# Fitting a helical minibinder to a CENP-V/GFA domain

The surface covered by this binder is a patch of β-strands, bordered by loops and short helical turns, on a CENP-V/GFA domain-containing protein from Pseudomonadota. It presents nonpolar side chains alongside exposed backbone groups that can form hydrogen bonds.

Target sequence: MLGKCLCGAVGFVVSGTLPNIYQCHCSLCRKSTGAFANAALIVPGSQFQWVSGQGCINSYENESGYRSDFCAKCGSPLPNPLEGRTGYWGPVGLLEGKADLEVAAHMHVGSKSSWEVIAAGGTHYQDAPALDCLLPLLRKNLAAGACRAPIPESGHLEPPLN

Starting binder, 89 residues: GEELVVRAIETAADIHQKLEEIEEAEGGEREELIQEAKELFEELLELLKEFRENIDSFSDEIIQNVLAALAKYFKDNPEIYEELMEVLQ

Structure prediction before any mutation:
């Protein structure tokens, strides 16, 4: 499945069986997207390939290690690699194909905008689950691992360490 | 144009996944996976022939990213990699 930024300068492919989506409602995700939440997927590196425009990728990183990659031409949020894992985080709004994907999780629902009504579907977390608890909810046909301590409320599952 | 690049990368990724599944499979399941991998490989050869025939319509960056994808997916299968590279020459 092809993904592109708004101006089309940056292109990538997500292949194979796509995982379900999650949304993060924390203030950093709201500011980085300009929306009520992000909406993203996490894929193994074997399912992700750049096609064009990698030279147009800019990064912002704050003092807490929150990282946002975006197109230098149009500002669209872009996929970025996960630290310490062979995988990619990616905004689903860039995908140009049609897929039967669901929102399986909502995180930091306690930080949502006061005017948002979050859909009832998926698992709702006041804060964030540990990554090894989240990934089985997003991935299909994988055994669930043991849960670990929740990720800090102010961070993303993948962006803080990218 | 773009559809061809996307299909080639997706097909290469699918072959890579089948080759990994073959490593762990036995008997009839293994034979079925091998047949599926062969069919995907023939599809990839046809996609790369078309890509080569239209090579002037692609930027150097796109060409390099396709080559990088093939190298990534077939790094452990040098005979497959060389056959794919011959089509692109």
């Amino acid at each position: 499945m092809l993904g592109k930024c708004l101006c089309g300068a940056v292109g990538f492919v997500v292949s194979g069986t796509l995982p379900n989506i999650y949304q993060c409602h924390c203030s950093l995700c709201r500011k980085s997207t300009g929306a009520f939440a992000n909406a993203a997927l996490i894929v193994p590196g074997s399912q992700f390939q750049w096609v064009s425009g990698q030279g147009c990728i800019n990064s912002y990183e704050n003092e807490s290690g929150y990282r946002s990659d975006f197109c230098a031409k149009c500002g669209s949020p872009l996929p970025n690699p996960l630290e310490g894992r062979t995988g990619y985080w990616g905004p689903v709004g860039l995908l140009e194909g049609k897929a039967d994907l669901e929102v399986a999780a909502h995180m930091h629902v306690g930080s949502k905008s006061s005017w948002e009504v979050i859909a009832a579907g998926g698992t709702h977390y006041q804060d964030a689950p540990a990554l090894d608890c989240l990934l089985p909810l997003l991935r299909k046909n994988l055994a669930a691992g043991a849960c670990r301590a929740p990720i800090p409320e102010s961070g993303h599952l993948e962006p803080p360490l990218n | 144009g773009e559809e061809l690049v996307v299909r080639a990368i997706e097909t290469a990724a699918d072959i890579h996944q089948k080759l990994e599944e073959i490593e762990e499979a036995e008997g009839g399941e293994r034979e079925e996976l091998i047949q599926e991998a062969k069919e995907l490989f023939e599809e990839l050869l046809e996609l790369l022939k078309e890509f080569r025939e239209n090579i002037d319509s692609f930027s150097d960056e796109i060409i390099q990213n396709v080559l990088a994808a093939l190298a990534k997916y077939f790094k452990d299968n040098p005979e497959i990699y060389e056959e794919l590279m011959e089509v692109l020459q």

All structures and binding effects described here are model predictions, and none is an experimental finding.

The binder uses its first and third helices. On helix 1, Val6 rests against target Leu2 and Val13, and Ile9 against target Val13 and Gln49. Binder Glu2 forms a salt bridge with target Lys4, and Glu10 hydrogen-bonds to the backbone of target Met1. On helix 3, Glu61, Asn65, Lys72 and Tyr73 bond to the target backbone between Gly45 and Gln54, while Ala69 lies against target Gln49.

Each design is made from, and compared with, the best one so far, called the template. Edits always refer to binder residues.

## 1. A13R/D14F

Set against the template, A13R/D14F is at a large disadvantage in predicted binding. Both edits enlarge side chains on helix 1. Ala13 only grazes target Ser15 and Ser46, whereas Arg13 presses against Ser15 and Gln47. Phe14, like Asp14, hardly reaches target Gly16. Binder Val6 gains contact with target Met1 but loses Val13, which suggests that the added bulk shifts the helix.

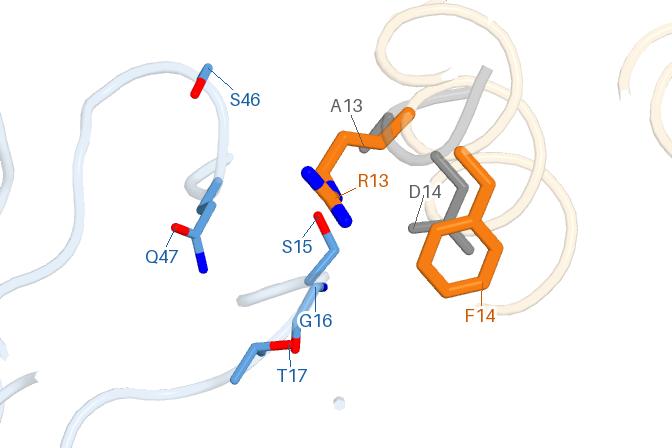
A13R/D14F near target Ser15, Gly16, Ser46 and Gln47, with old side chains in gray, new ones in orange and target residues in blue. Here and below, any dashes link polar atoms that lie close in one sampled model; the text follows the consensus of the predictions, so the two can differ.

## 2. D14E/N65H

In the D14E/N65H variant, the binder's modelled hold on the target is much weaker. Glu14 finds no lasting partner. Asn65, on helix 3, lies against target Trp50 and Val51 and bonds to the Val51 backbone. His65 keeps that packing and adds target Gln54, but bonds to the Trp50 backbone instead. Binder Glu61 also loses its bond to the Gln54 backbone. The ring may fit this strand less well than the small amide does.

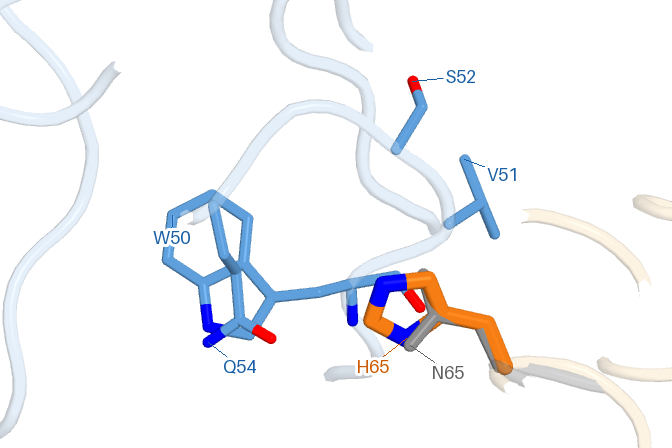
N65H beside target Trp50, Val51, Ser52 and Gln54.

## 3. E2Q/N65Y

The computed result for E2Q/N65Y is far worse than for the template. The variant cannot be placed reliably on the target, so its contacts are unknown. Gln2 lacks the charge that pairs with target Lys4, and Tyr65 puts a large ring where an amide meets the Val51 backbone. Either could be responsible.

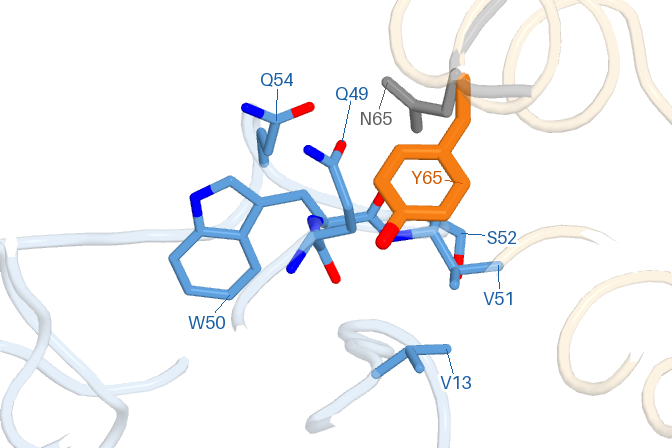
N65Y near target Trp50, Val51 and Gln54, with the variant laid onto the template's pose.

## 4. V6I/I9V

With V6I/I9V, the binder is predicted to grip the target far less well. The edits move a methylene group from one nonpolar side chain of helix 1 to another. Ile6 still meets target Leu2 and Val13, and Val9 still meets Val13 and Gln49. Helix 3 even gains contacts, from Glu61 to target Gly53 and from Asn65 to target Gln54. These contacts do not explain the decline.

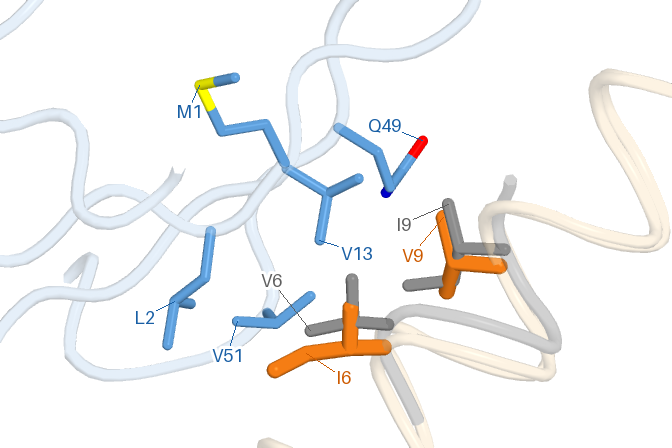
V6I/I9V against target Leu2, Val13 and Gln49.

## 5. D14Y/N65T

Incorporating D14Y/N65T is expected to reduce affinity sharply. Tyr14 settles against target Gly16. Thr65 keeps the packing and backbone bond with target Val51 but no longer reaches Trp50, and binder Glu61 again loses its bond to the Gln54 backbone. Asparagine may have a reach and shape that neither larger rings nor branched threonine reproduce, although each replacement comes with a second edit.

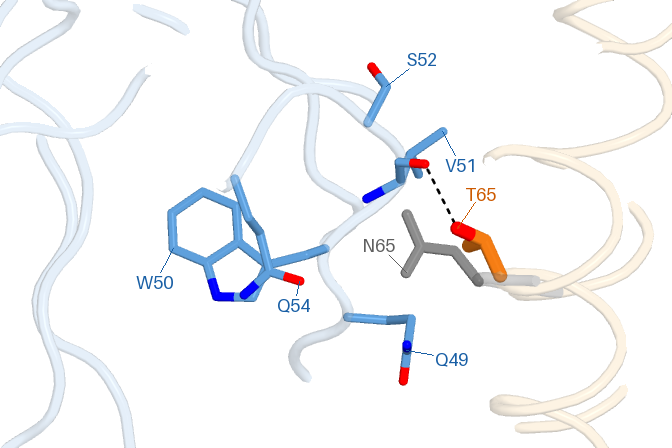
N65T beside target Trp50, Val51 and Gln54.

## 6. V6A/I9V

Checked in silico, V6A/I9V looks like a downgrade. Ala6 is too short to do more than brush target Leu2 and Val13, while Val9 keeps the partners of Ile9. Less nonpolar burial is a plausible cause. The loss is milder than in design 4, so alongside Val9, alanine fares better than isoleucine at position 6. Both designs share I9V, which may contribute to each decline.

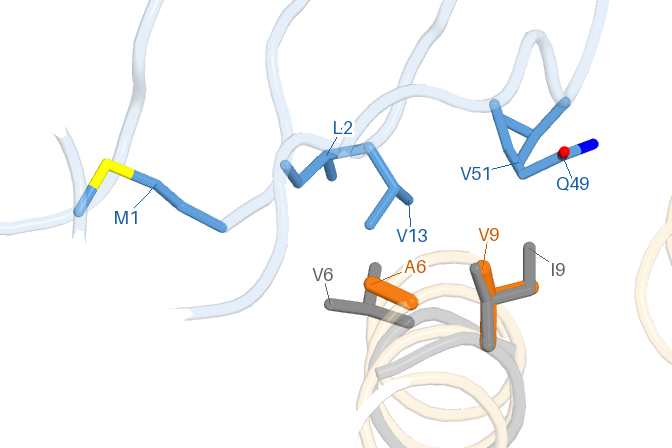
V6A/I9V against target Leu2, Val13 and Gln49.

## 7. Q17E/Y73A

Between Q17E/Y73A and the template, the predicted binding advantage goes to the variant. Gln17, on helix 1, has no stable partner, but Glu17 hydrogen-bonds to Thr17 in a target loop. A carboxylate is a good acceptor for a threonine hydroxyl. On helix 3, Ala73 gives up the packing and backbone bond that Tyr73 makes with target Ser46, so those contacts appear dispensable here. The gain belongs to the pair, and both edits enter the template.

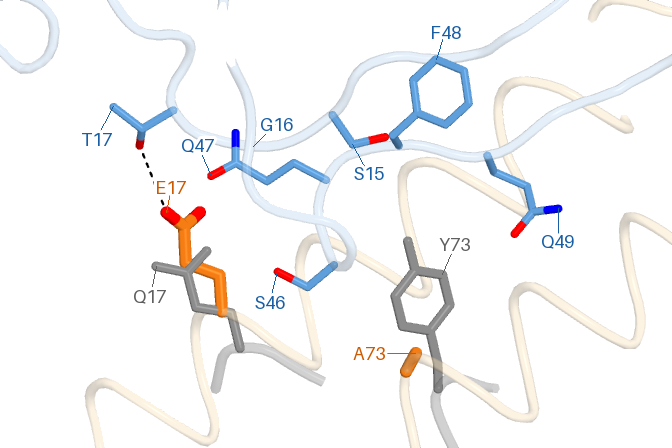
Q17E/Y73A with target residues including Thr17 and Ser46.

## 8. E61H/K72L

The E61H/K72L variant has a far weaker predicted hold on the target, and no dependable binding pose emerges. In the template, Glu61 rests on target Ser52 and bonds to the backbone of Gly53 and Gln54. Lys72 bonds to the backbone of target Gly45 and Phe48, and now also to Gln49. Leucine's side chain cannot donate these bonds, and histidine is a poor mimic of a carboxylate, so helix 3 probably loses anchorage at both sites.

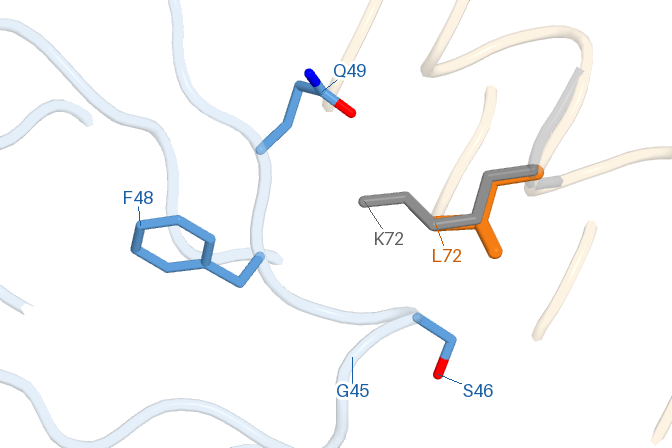
K72L near target Gly45, Phe48 and Gln49, with the variant laid onto the template's pose.

## 9. H16D/E61M

Relative to the template, H16D/E61M is computed to bind much worse. Again the binder's position is uncertain. His16, on helix 1, only skims target Ser46 in the template, and the effect of placing an acid there is unclear. Met61 offers length without a carboxylate, so loss of the bonds to target Gly53 and Gln54 is a reasonable suspect.

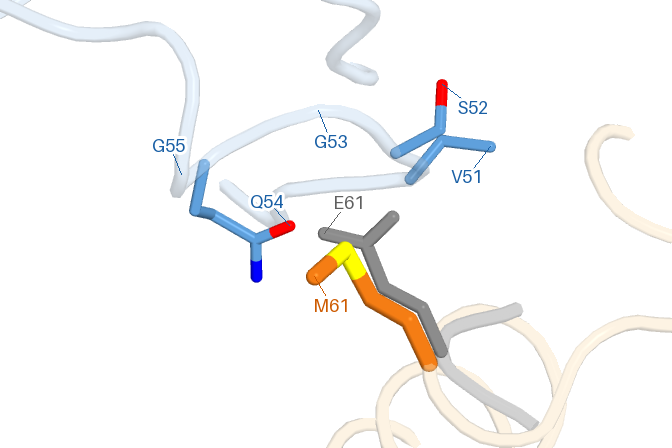
E61M near target Ser52, Gly53 and Gln54.

## 10. E61Q/I62M

With E61Q/I62M, the modelled grip is much poorer. Gln61 keeps the contact with target Ser52 and the bond to the Gly53 backbone, but reaches Gln54 through that residue's side chain instead of its backbone. Met62, like Ile62, sits at the fringe of target Val51 and Ser52. Binder Asn65 gains a bond to target Gln54, while Glu2 slips off target Leu2. A charged acceptor may suit this stretch of backbone better than a neutral amide, though Met62 could share the blame.

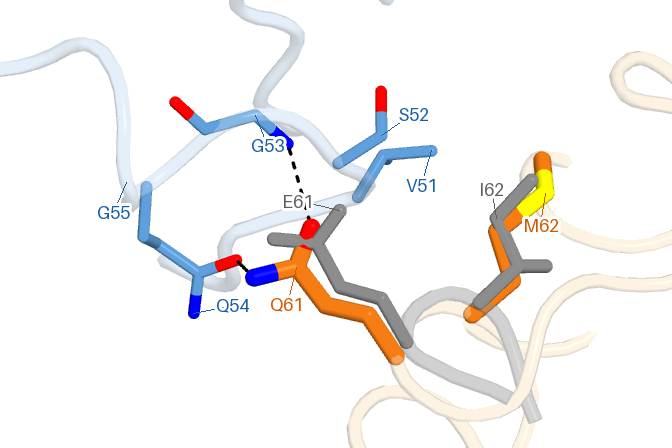
E61Q/I62M beside target Val51, Ser52, Gly53 and Gln54.

## 11. E2Y/K72Q

Introducing E2Y/K72Q should lower affinity, according to the model. Tyr2 trades the salt bridge for packing across target Leu2, Lys4 and Val51 and a hydrogen bond to Ser52. Gln72 loses the lysine's bonds to target Gly45, Phe48 and Gln49 and merely brushes Ser46. The ring's broader contact apparently does not make up for the polar interactions given up.

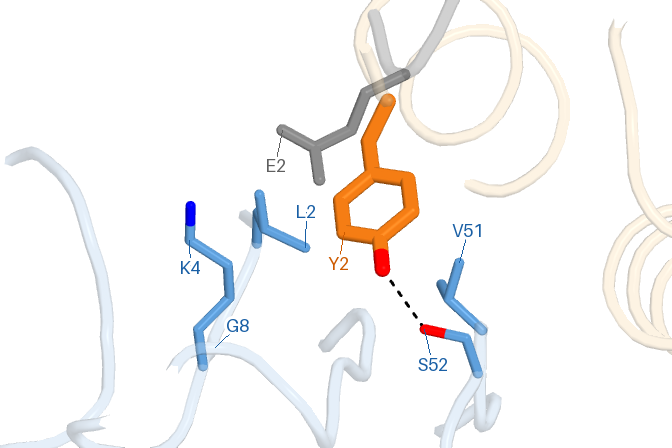
E2Y among target Leu2, Lys4, Val51 and Ser52.

## 12. E10Y/E61S

In silico, E10Y/E61S looks like a severe downgrade. No trustworthy pose is available to inspect. The edits remove two carboxylates that bond to target backbone, Glu10 at Met1 and Glu61 at Gly53 and Gln54. Tyrosine is bulky and neutral, and serine is probably too short to span the gap. Every replacement of Glu61 so far accompanies a large predicted loss.

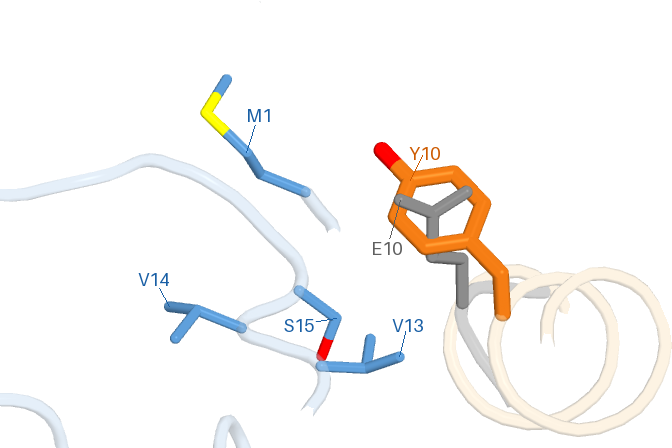
E10Y near target Met1, Val13, Val14 and Ser15.

## 13. A68K/K72Q

Predicted binding strongly favors the template over A68K/K72Q. Lys68, on helix 3, engages target Gln49 as little as Ala68 does. Gln72 keeps a bond to the target Gly45 backbone but loses Phe48 and Gln49. A positive charge one turn away thus fails to stand in for Lys72, whose long reach and ammonium group seem suited to serving several acceptors at once.

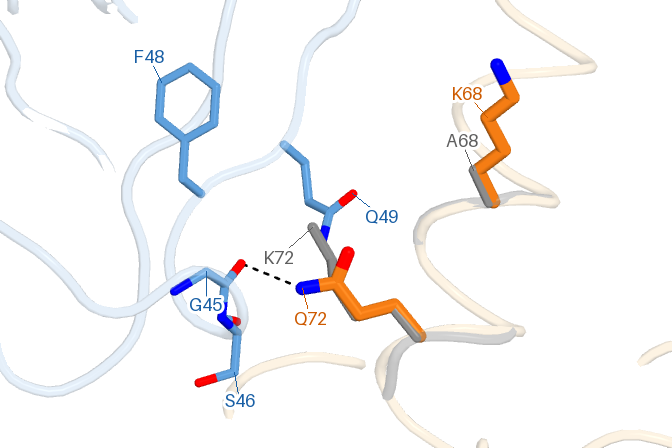
A68K/K72Q near target Gly45, Ser46, Phe48 and Gln49.

## 14. E10D/I62M

In the E10D/I62M variant, the computed hold on the target is weaker. Asp10 keeps the charge but is shorter, and it bonds to target Ser15 instead of the Met1 backbone. Met62 remains marginal. Binder Asn65 gains a bond to the target Trp50 backbone, and Glu2 again leaves target Leu2. Length may matter at position 10, but the edit is not tested alone.

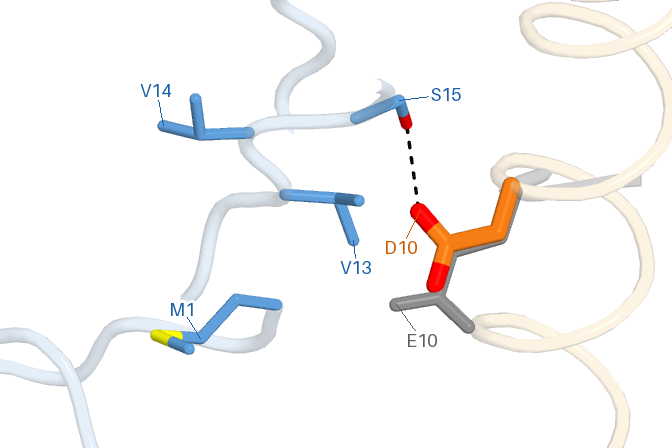
E10D near target Met1 and Ser15.

## 15. D14N/A68Q

Compared with the template, D14N/A68Q comes out better in predicted binding. Both edits turn a glancing contact into a hydrogen bond, Asn14 with the backbone of target Gly16 and Gln68 with target Gln49. Amides can both donate and accept, which may explain why they find bonds that Glu14, Phe14, Tyr14 and Lys68 do not. Their separate contributions are unknown, and both are carried forward.

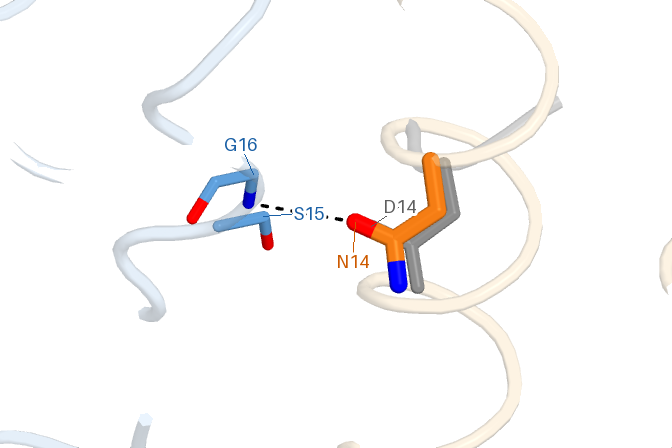
D14N beside target Ser15 and Gly16.

## 16. G1S/A13G

With G1S/A13G, the binder is expected to grip the target better. Ser1, in the binder's terminal loop, has no regular contact, and Gly13 only grazes target Ser15. The gains lie elsewhere: binder Glu17 packs against target Thr17, Gln68 against Gln49 and Lys72 against Ser46, although Glu2 leaves target Leu2. Glycine usually destabilizes a helix, but here removing a methyl group may let the binder sit closer. An effect of Ser1 cannot be excluded, and both edits join the template.

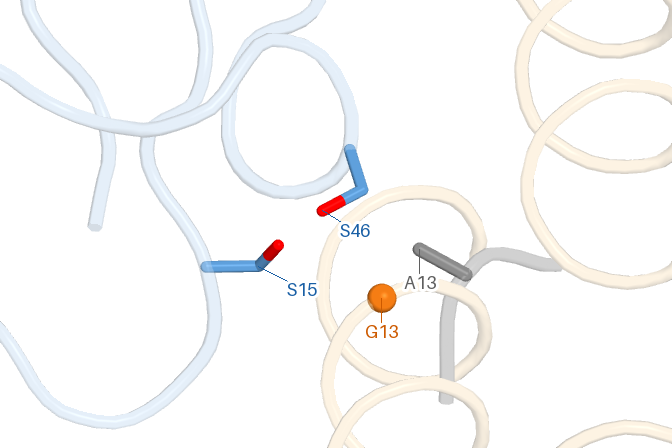
A13G near target Ser15 and Ser46.

## 17. E53A/I62V

Incorporating E53A/I62V leaves predicted affinity about the same. Position 53, on helix 2, makes no persistent contact as either residue. Val62 stays at the edge of target Val51 and Ser52, just as Ile62 does. Trimming these peripheral side chains seems to be tolerated, and the template is kept.

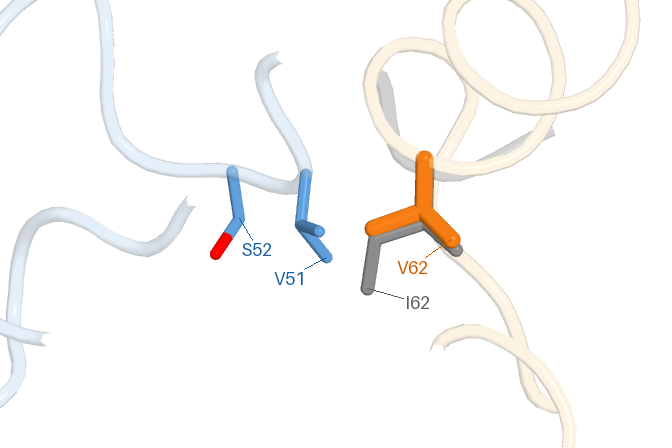
I62V beside target Val51 and Ser52.

## 18. G13Q/A25W

Assessed computationally, G13Q/A25W looks like a step down. Trp25 lies in a binder loop and does not engage the target. Gln13 bonds to target Ser15 and packs against Ser15 and Gln47. However, binder Gln68 and Lys72 lose their packing on target Gln49 and Ser46, while Glu2 returns to target Leu2. This reverses much of the change in design 16 and suggests that a long side chain at position 13 props the surfaces apart.

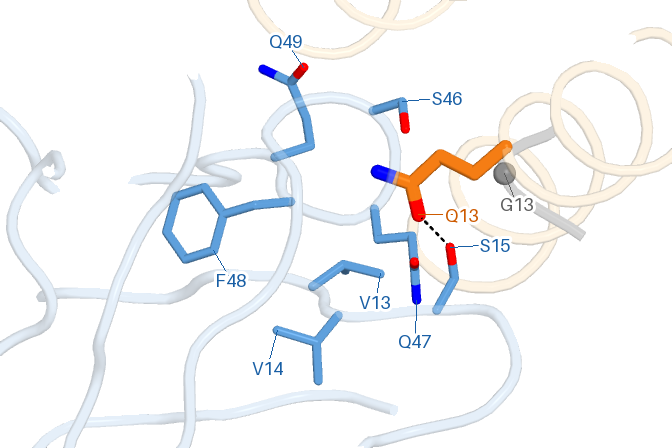
G13Q near target Ser15, Ser46, Gln47 and Gln49.

## What this target wants from a binder

The best design overall is design 16, which carries G1S/A13G/D14N/Q17E/A68Q/Y73A. It is predicted to bind far better than the starting binder, and its interface is modelled with confidence.

Final binder: SEELVVRAIETAGNIHEKLEEIEEAEGGEREELIQEAKELFEELLELLKEFRENIDSFSDEIIQNVLQALAKAFKDNPEIYEELMEVLQ

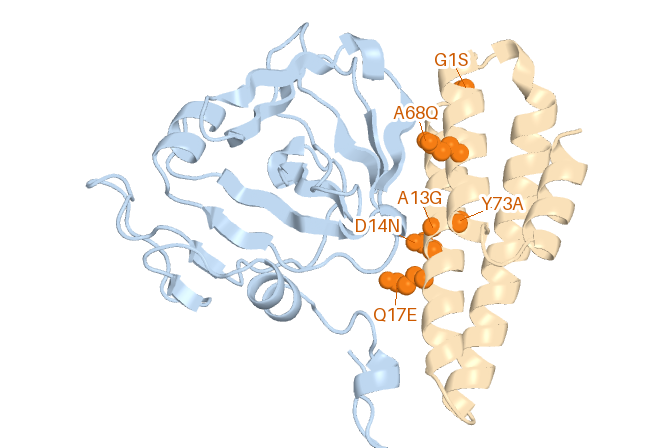
The whole final complex, with the target in pale blue, the binder in pale orange and side chains that differ from the start as orange spheres.

Because edits come in pairs, preferences at single positions are inferences. The predictions favor keeping Val6 and Ile9 as a nonpolar pair over target Leu2, Val13 and Gln49, surrounded by polar side chains that reach the target's backbone. These are Glu10 for Met1, Glu61 for Gly53 and Gln54, Asn65 for Val51, and Lys72 for Gly45 and Phe48. The best design also retains the salt bridge from Glu2 to target Lys4, with His16 resting on target Ser46 and Ala69 on Gln49.

At the rim, the predictions favor Asn14 for the target Gly16 backbone, Glu17 for target Thr17 and Gln68 for target Gln49. Position 13 does best with minimal bulk, and alanine suffices at position 73.

The predictions argue against long side chains at position 13, aromatic replacements at positions 2, 10, 14 and 65, and changes to the length or charge of the residues that bond to backbone. An added contact appears to help only when the rest of the interface can stay seated.